Interviewer: The target is General stress protein 26 from Micromonospora, with this sequence: MSSDRPRSDDVRRRVTELVRAARTCVLTTFGLDGRLVGRPMLLQQAEFDGDLWFFAYADSTKVRQIRVNPEVNAAFPDHGNQAWVSLSGTAQEAYDPERARRLWSPPLWIWFPDGPATSGLTLLRVRVSSAVHWDAPGGSRLDLLDPARGKVPERPPRPARNREVRF

The starting design is an 85-residue minibinder: MKKLTKKEEKKELKKDLEIIKAVAEGGDVDMSKISKRGLKRLTRMTPKERHKARKNGEDDKFERYEQFYDDLFMKYMYLELEDSQ

Predicted complex (target, then binder):
């Protein structure tokens, strides 16, 4: 069976699984001084189709930064599965009332207390251009930079071969 | 969750107001002193204060409110994880 499936389909499937399990990320943007800035974000959909969606206030710093430089990274650590995903792409505001309603979920009332009609509410669309993932085989953990106490990693963990896919 | 008396509610409100004042002034904030009720109150207040800071050209305050909102997000996620166990 399936050894003739394209490699990119397998990577896309694995990335989708990891994104779905994580539900949160650190979204990194370029600051106005050229420094990278990250913050936690809640992913607004259960499935990954090449786009990430986030609600935000349009006057927030991250949105103003994206308007100047749309390049972003979203990183999804999954400590329960000892896996990580790094997604690079471009972000833009893509507010649409129908999409906002479809993506709206009950936890968002905490962060946007006026609901879907919140003044200054926007949606960020991140069009992912590449993804890299790391999984621990059979594993207790995947750790490139944290030698165990009393141990020093001799090499990257076995699944440290990065797999990149374009979207 | 246990219902608070009116006196206890006023004490929590006063603590939350001191916290957001410390944010505005660039002071240290002890996130462990924020209750679940305080978390909800502060997530409602912080976007409003951030918007005022932007309108007034107070860029340092705006950035401190931005960071504080992310801190509130992480505290909420931590509390949700504890409740699921």
């Amino acid at each position: 069976m399936s050894s003739d499936r394209p490699r990119s389909d397998d990577v896309r499937r694995r990335v989708t699984e990891l994104v779905r399990a994580a539900r949160t990320c650190v979204l990194t943007t370029f600051g106005l001084d050229g420094r990278l800035v990250g913050r936690p974000m809640l992913l607004q959909q259960a499935e990954f189709d090449g786009d990430l969606w986030f609600f935000a206030y349009a006057d927030s710093t991250k949105v103003r930064q994206i308007r100047v430089n749309p390049e972003v990274n979203a990183a999804f650590p999954d400590h329960g599965n000892q896996a990580w995903v790094s997604l690079s792409g471009t972000a833009q505001e893509a507010y649409d009332p129908e999409r906002a309603r479809r993506l709206w979920s009950p936890p968002l009332w905490i962060w946007f207390p006026d609901g879907p009609a919140t003044s200054g509410l926007t949606l960020l669309r991140v069009r992912v251009s590449s993804a890299v993932h790391w999984d621990a085989p059979g594993g207790s953990r995947l750790d490139l930079l944290d030698p165990a106490r009393g141990k020093v990693p001799e090499r990257p963990p076995r699944p440290a071969r990065n797999r990149e896919v374009r979207f | 969750m246990k219902k608070l008396t009116k006196k206890e509610e006023k004490k929590e409100l006063k603590k939350d107001l001191e916290i957001i004042k410390a944010v505005a002034e660039g002071g240290d904030v002890d996130m462990s002193k924020i209750s679940k009720r305080g978390l909800k109150r502060l997530t409602r207040m912080t976007p409003k204060e951030r918007h005022k800071a932007r309108k007034n050209g107070e860029d340092d305050k705006f950035e401190r409110y931005e960071q504080f909102y992310d801190d509130l997000f992480m505290k909420y996620m931590y509390l949700e994880l504890e409740d699921s166990q």

Designer: All structures and effects on binding discussed here are computed rather than measured.

Interviewer: The first trial is R50→L + E66→Q in the binder. Is binding stronger or weaker?

Designer: Much weaker, by prediction. In the starting design, R50 on binder helix 2 rests against target Y57, while E66 on helix 3 lies against target S60 and T61 and hydrogen-bonds to the T61 backbone. The variant cannot be placed reliably on the target. Both substitutions remove a charge, but this trial cannot separate their effects. The starting design remains the incumbent.

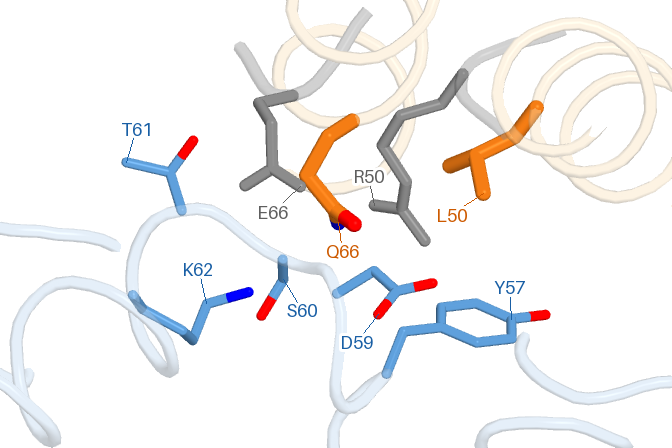
R50→L + E66→Q near target Y57, D59, S60, T61 and K62, with old side chains gray, new ones orange and target residues blue. These views use one predicted model apiece and draw its polar contacts as dashes; the text goes by what most predictions agree on, which may be fewer bonds.

Interviewer: How does D70→L alter the interaction?

Designer: The predicted interaction is diminished. Binder D70, on helix 3, sits against target R39 and P40; with leucine, no dependable bound arrangement emerges. An acidic side chain may suit the neighbouring arginine better than a hydrocarbon does. D70 stays.

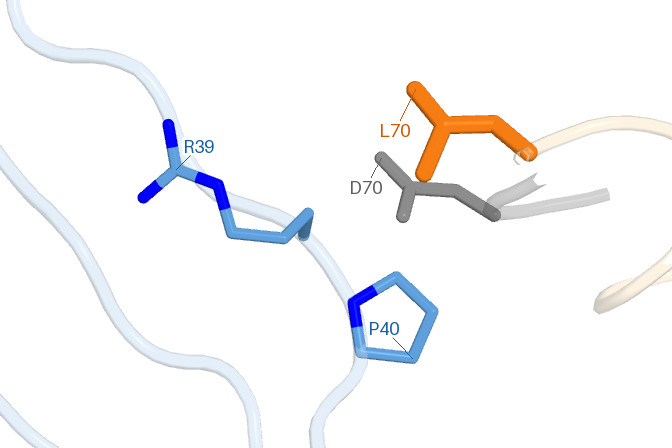
D70→L beside target R39 and P40.

Interviewer: What's the verdict on F73→L?

Designer: Neutral, with computed binding about the same. Binder F73, on helix 3, meets a hydrophobic patch of target P40, M41, L42 and W111. Leucine reaches the same residues, and binder E66 gains a salt bridge to target K62. An aromatic ring seems unnecessary here, but with no clear gain the incumbent keeps F73.

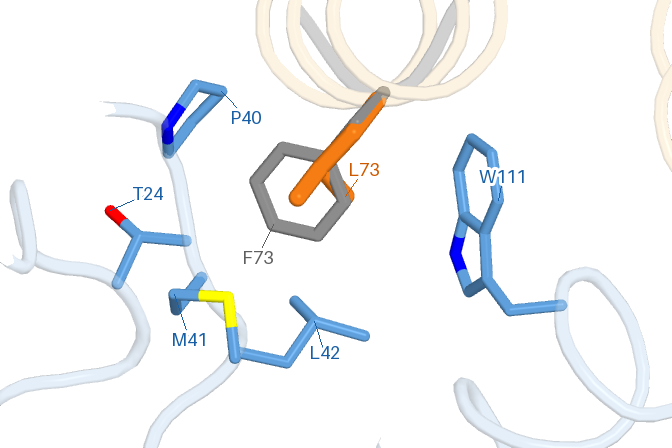
F73→L among target T24, P40, M41, L42 and W111.

Interviewer: Stronger or weaker with T43→A?

Designer: Stronger, in the prediction. Binder T43, on helix 2, hydrogen-bonds to the backbone of target I110 and touches W111. Alanine gives up that bond but packs against both residues. Binder L39 now reaches target W111 and binder K40 reaches I110, although binder D70 loses touch with target R39 and P40. The smaller side chain probably lets the helix settle more snugly. This variant becomes the incumbent.

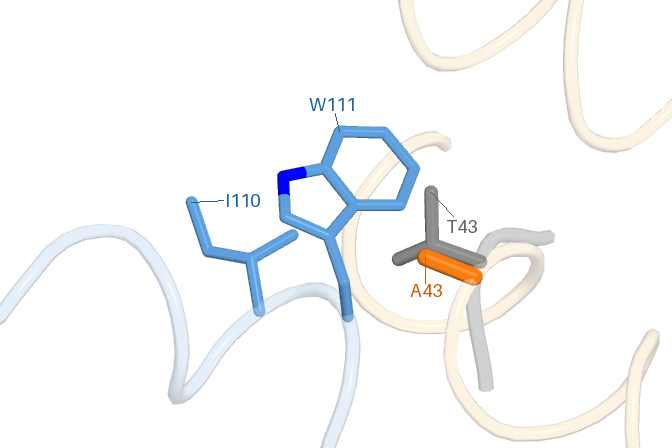
T43→A next to target I110 and W111.

Interviewer: What does R54→F do to the interaction?

Designer: It is predicted to diminish it. Binder R54, on helix 2, hydrogen-bonds to the backbone of target D59 and lies against target R64, despite their like charges. Phenylalanine keeps the R64 contact, joined by binder F62, but cannot make the hydrogen bond. The incumbent's salt bridge from binder R50 to target D59 also disappears. Those polar links apparently outweigh any relief from repulsion, so R54 stays.

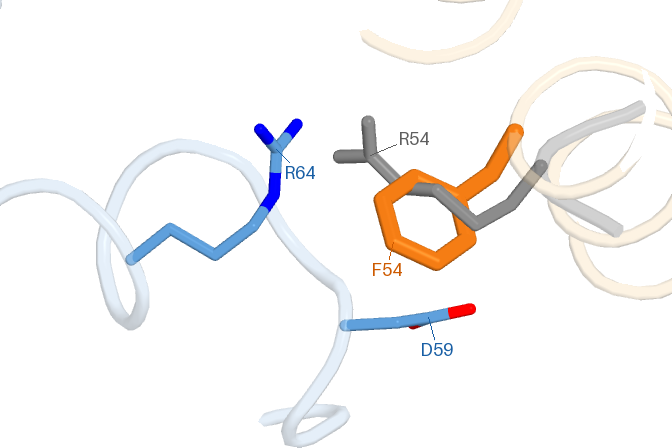
R54→F with target D59 and R64.

Interviewer: And the verdict on E66→Y?

Designer: Unfavourable, with far weaker modelled binding. In the incumbent, binder E66 touches target S60 and hydrogen-bonds to both the backbone and side chain of T61. The tyrosine variant has no trustworthy placement, so its contacts are unknown. A bulky ring is probably a poor substitute for a carboxylate at this polar site. The substitution is dropped.

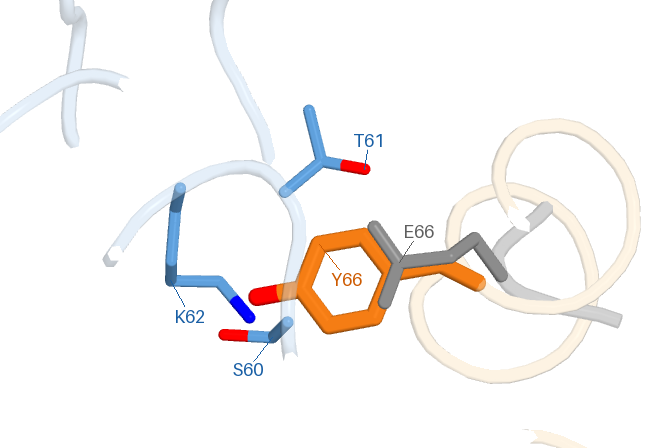
E66→Y laid onto the earlier design's pose, near target S60, T61 and K62.

Interviewer: Which word fits binding with F73→M, stronger or weaker?

Designer: Stronger, as computed. Methionine keeps the ring's contacts with target P40, L42 and W111, but not its current one with T24. Binder D70 regains target R39, and binder M77 picks up target P40 and M41. Meanwhile, binder R50 loses its hold on target Y57 and D59, and binder R54 loses its backbone hydrogen bond. A flexible hydrophobic chain may seat helix 3 well enough to offset those losses. The incumbent now carries T43→A + F73→M.

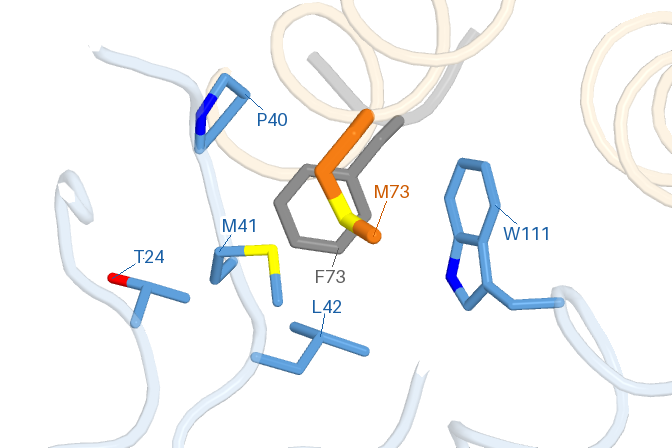
F73→M among target T24, P40, M41, L42 and W111.

Interviewer: How does D70→L affect the interaction in this new background?

Designer: It is greatly diminished in the prediction. Leucine touches target R39 just as aspartate does, so the contacts alone don't explain the drop. Losing a negative charge near that arginine would fit both trials of this substitution, though no salt bridge to it appears. The binder keeps D70.

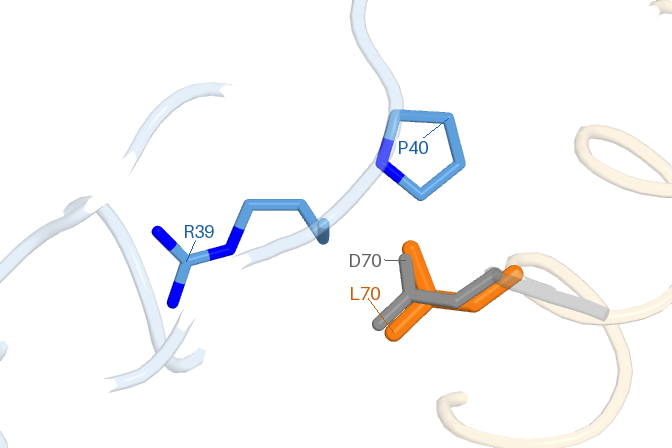
D70→L alongside target R39 and P40.

Interviewer: What's the verdict on R50→M + M77→I?

Designer: Favourable: predicted binding improves. By now binder R50 only grazes target Y57 and S60, and methionine there finds no lasting partner. On helix 3, binder M77 touches target T24, P40 and M41, whereas isoleucine keeps only T24. Elsewhere, binder R54 recovers its hydrogen bond to the target D59 backbone, and binder F62 comes against D59. The gain may reflect a shift in overall seating, and neither substitution can take the credit alone. Both join the incumbent.

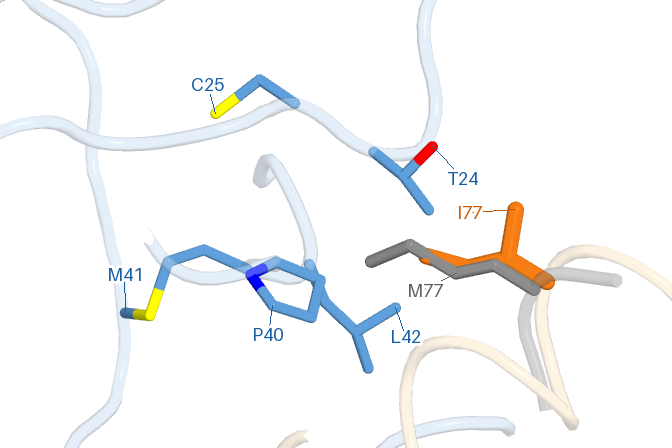
M77→I near target T24, C25, P40, M41 and L42.

Interviewer: Is binding stronger or weaker with M74→A?

Designer: Neither; it is predicted to be about equal. Binder M74, on helix 3, leans on target P40, which alanine hardly reaches. That contact seems to contribute little. The incumbent is unchanged.

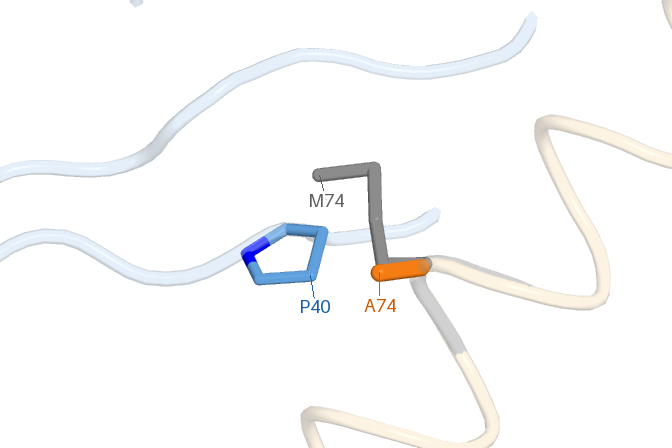
M74→A beside target P40.

Interviewer: How does M73→A alter the interaction?

Designer: The modelled interaction is diminished. Binder M73 spans target P40, L42 and W111, while alanine touches only W111. Taken with phenylalanine and leucine, this suggests that the position needs enough hydrophobic reach to cover the patch. M73 stays.

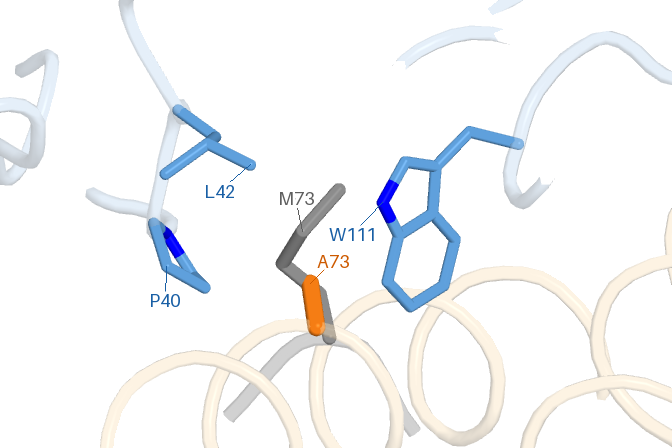
M73→A with target P40, L42 and W111.

Interviewer: Your verdict on A43→I?

Designer: Unfavourable, with weaker binding expected. Isoleucine still meets target I110 and W111, but binder L39 loses its contact with W111. Like threonine, isoleucine branches close to the backbone, and both may hold helix 2 away from the target. Small size seems to matter more here than added hydrophobicity, and A43 is retained.

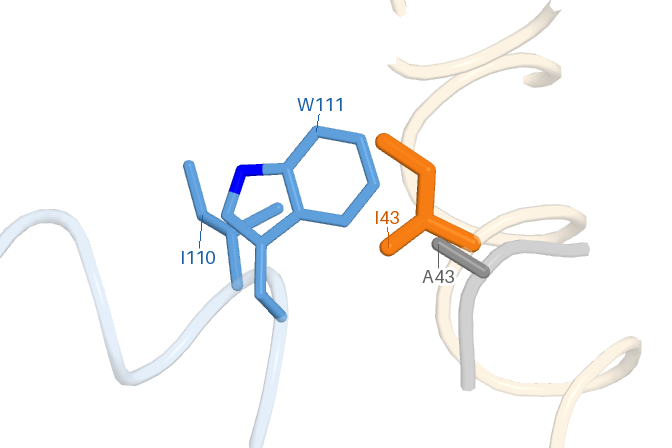
A43→I next to target I110 and W111.

Interviewer: Stronger or weaker for F62→H + M74→A?

Designer: Neither; computed binding is about equal. On binder helix 3, F62 touches target D59, while histidine touches S60 instead. Alanine at 74 again only brushes target P40. Binder R54 gains a hydrogen bond to target T61, and binder E66 gains a salt bridge to target K62 and a hydrogen bond to its backbone. Extra polar contacts need not bring a net gain, perhaps because they replace bonds to water. Neither substitution is kept.

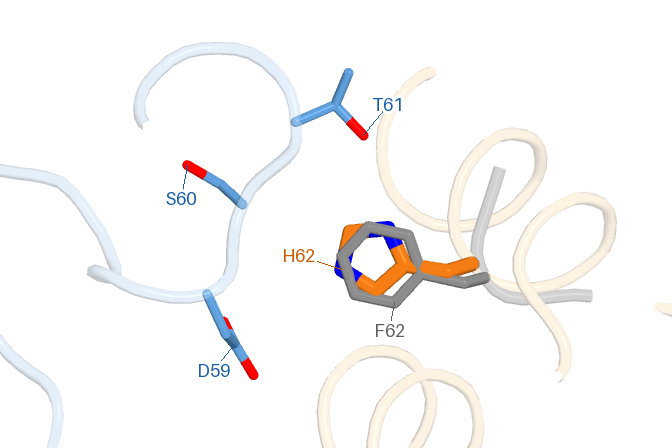
F62→H near target D59, S60 and T61.

Interviewer: What does E66→N do to the interaction?

Designer: It diminishes it, according to the prediction. Asparagine preserves the packing and hydrogen bonds with target T61, but the surroundings shift. Binder E63 gains a hydrogen bond to target T61, binder Y69 meets target Y57, and binder D70 forms a salt bridge with target K62. However, binder R54 and F62 both lose target D59. The shorter side chain may pull the binder into a poorer position, or the missing charge may matter. E66 stays.

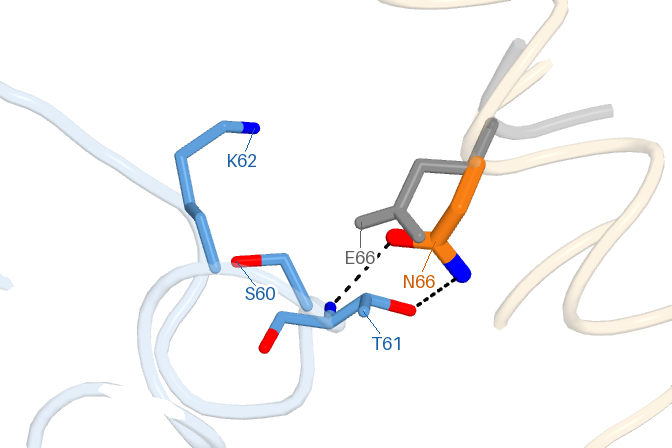
E66→N with target S60, T61 and K62.

Interviewer: What's the verdict on Y76→M?

Designer: Neutral, with predicted binding essentially unchanged. Binder Y76, on helix 3, covers target I110 and W111, and methionine keeps only W111. The I110 contact from this position appears dispensable. The incumbent stands.

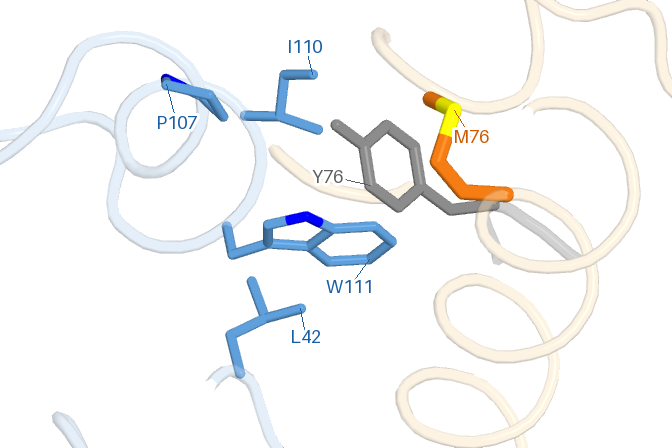
Y76→M among target L42, P107, I110 and W111.

Interviewer: Which design comes out best overall?

Designer: The one carrying T43→A + R50→M + F73→M + M77→I. It is predicted to bind far better than the starting design, and its interface is modelled with confidence. Its sequence is: MKKLTKKEEKKELKKDLEIIKAVAEGGDVDMSKISKRGLKRLARMTPKEMHKARKNGEDDKFERYEQFYDDLMMKYIYLELEDSQ

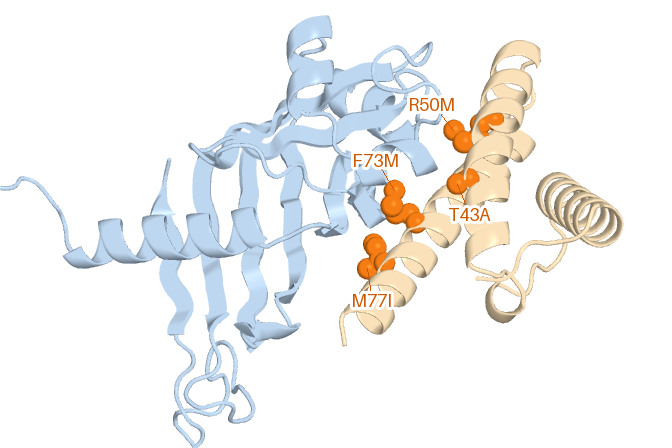
The whole final complex, with the target pale blue, the binder pale orange and side chains that differ from the start as orange spheres.

Interviewer: So what does this target want from a binder?

Designer: The predictions favour close hydrophobic packing in one region and polar contacts in another. Against target I110 and W111, they favour a small alanine at binder position 43, with L39 and K40 packing nearby. Across target P40, L42 and W111, binder position 73 needs a sizeable hydrophobic side chain, and methionine does best of those tried. Binder Y69 and L72 also rest on W111, though neither is tested.

In the polar region, the predictions favour glutamate at binder position 66, bonded to target T61, and arginine at 54, bonded to the target D59 backbone. They also favour keeping binder D70 beside target R39. Binder M50 and I77 are supported only as a pair, while positions 62, 74 and 76 tolerate the substitutions tried.

For predicted binding, the things to avoid in the binder are threonine or isoleucine at 43, alanine at 73, leucine at 70, phenylalanine at 54, and tyrosine or the shorter, neutral asparagine at 66.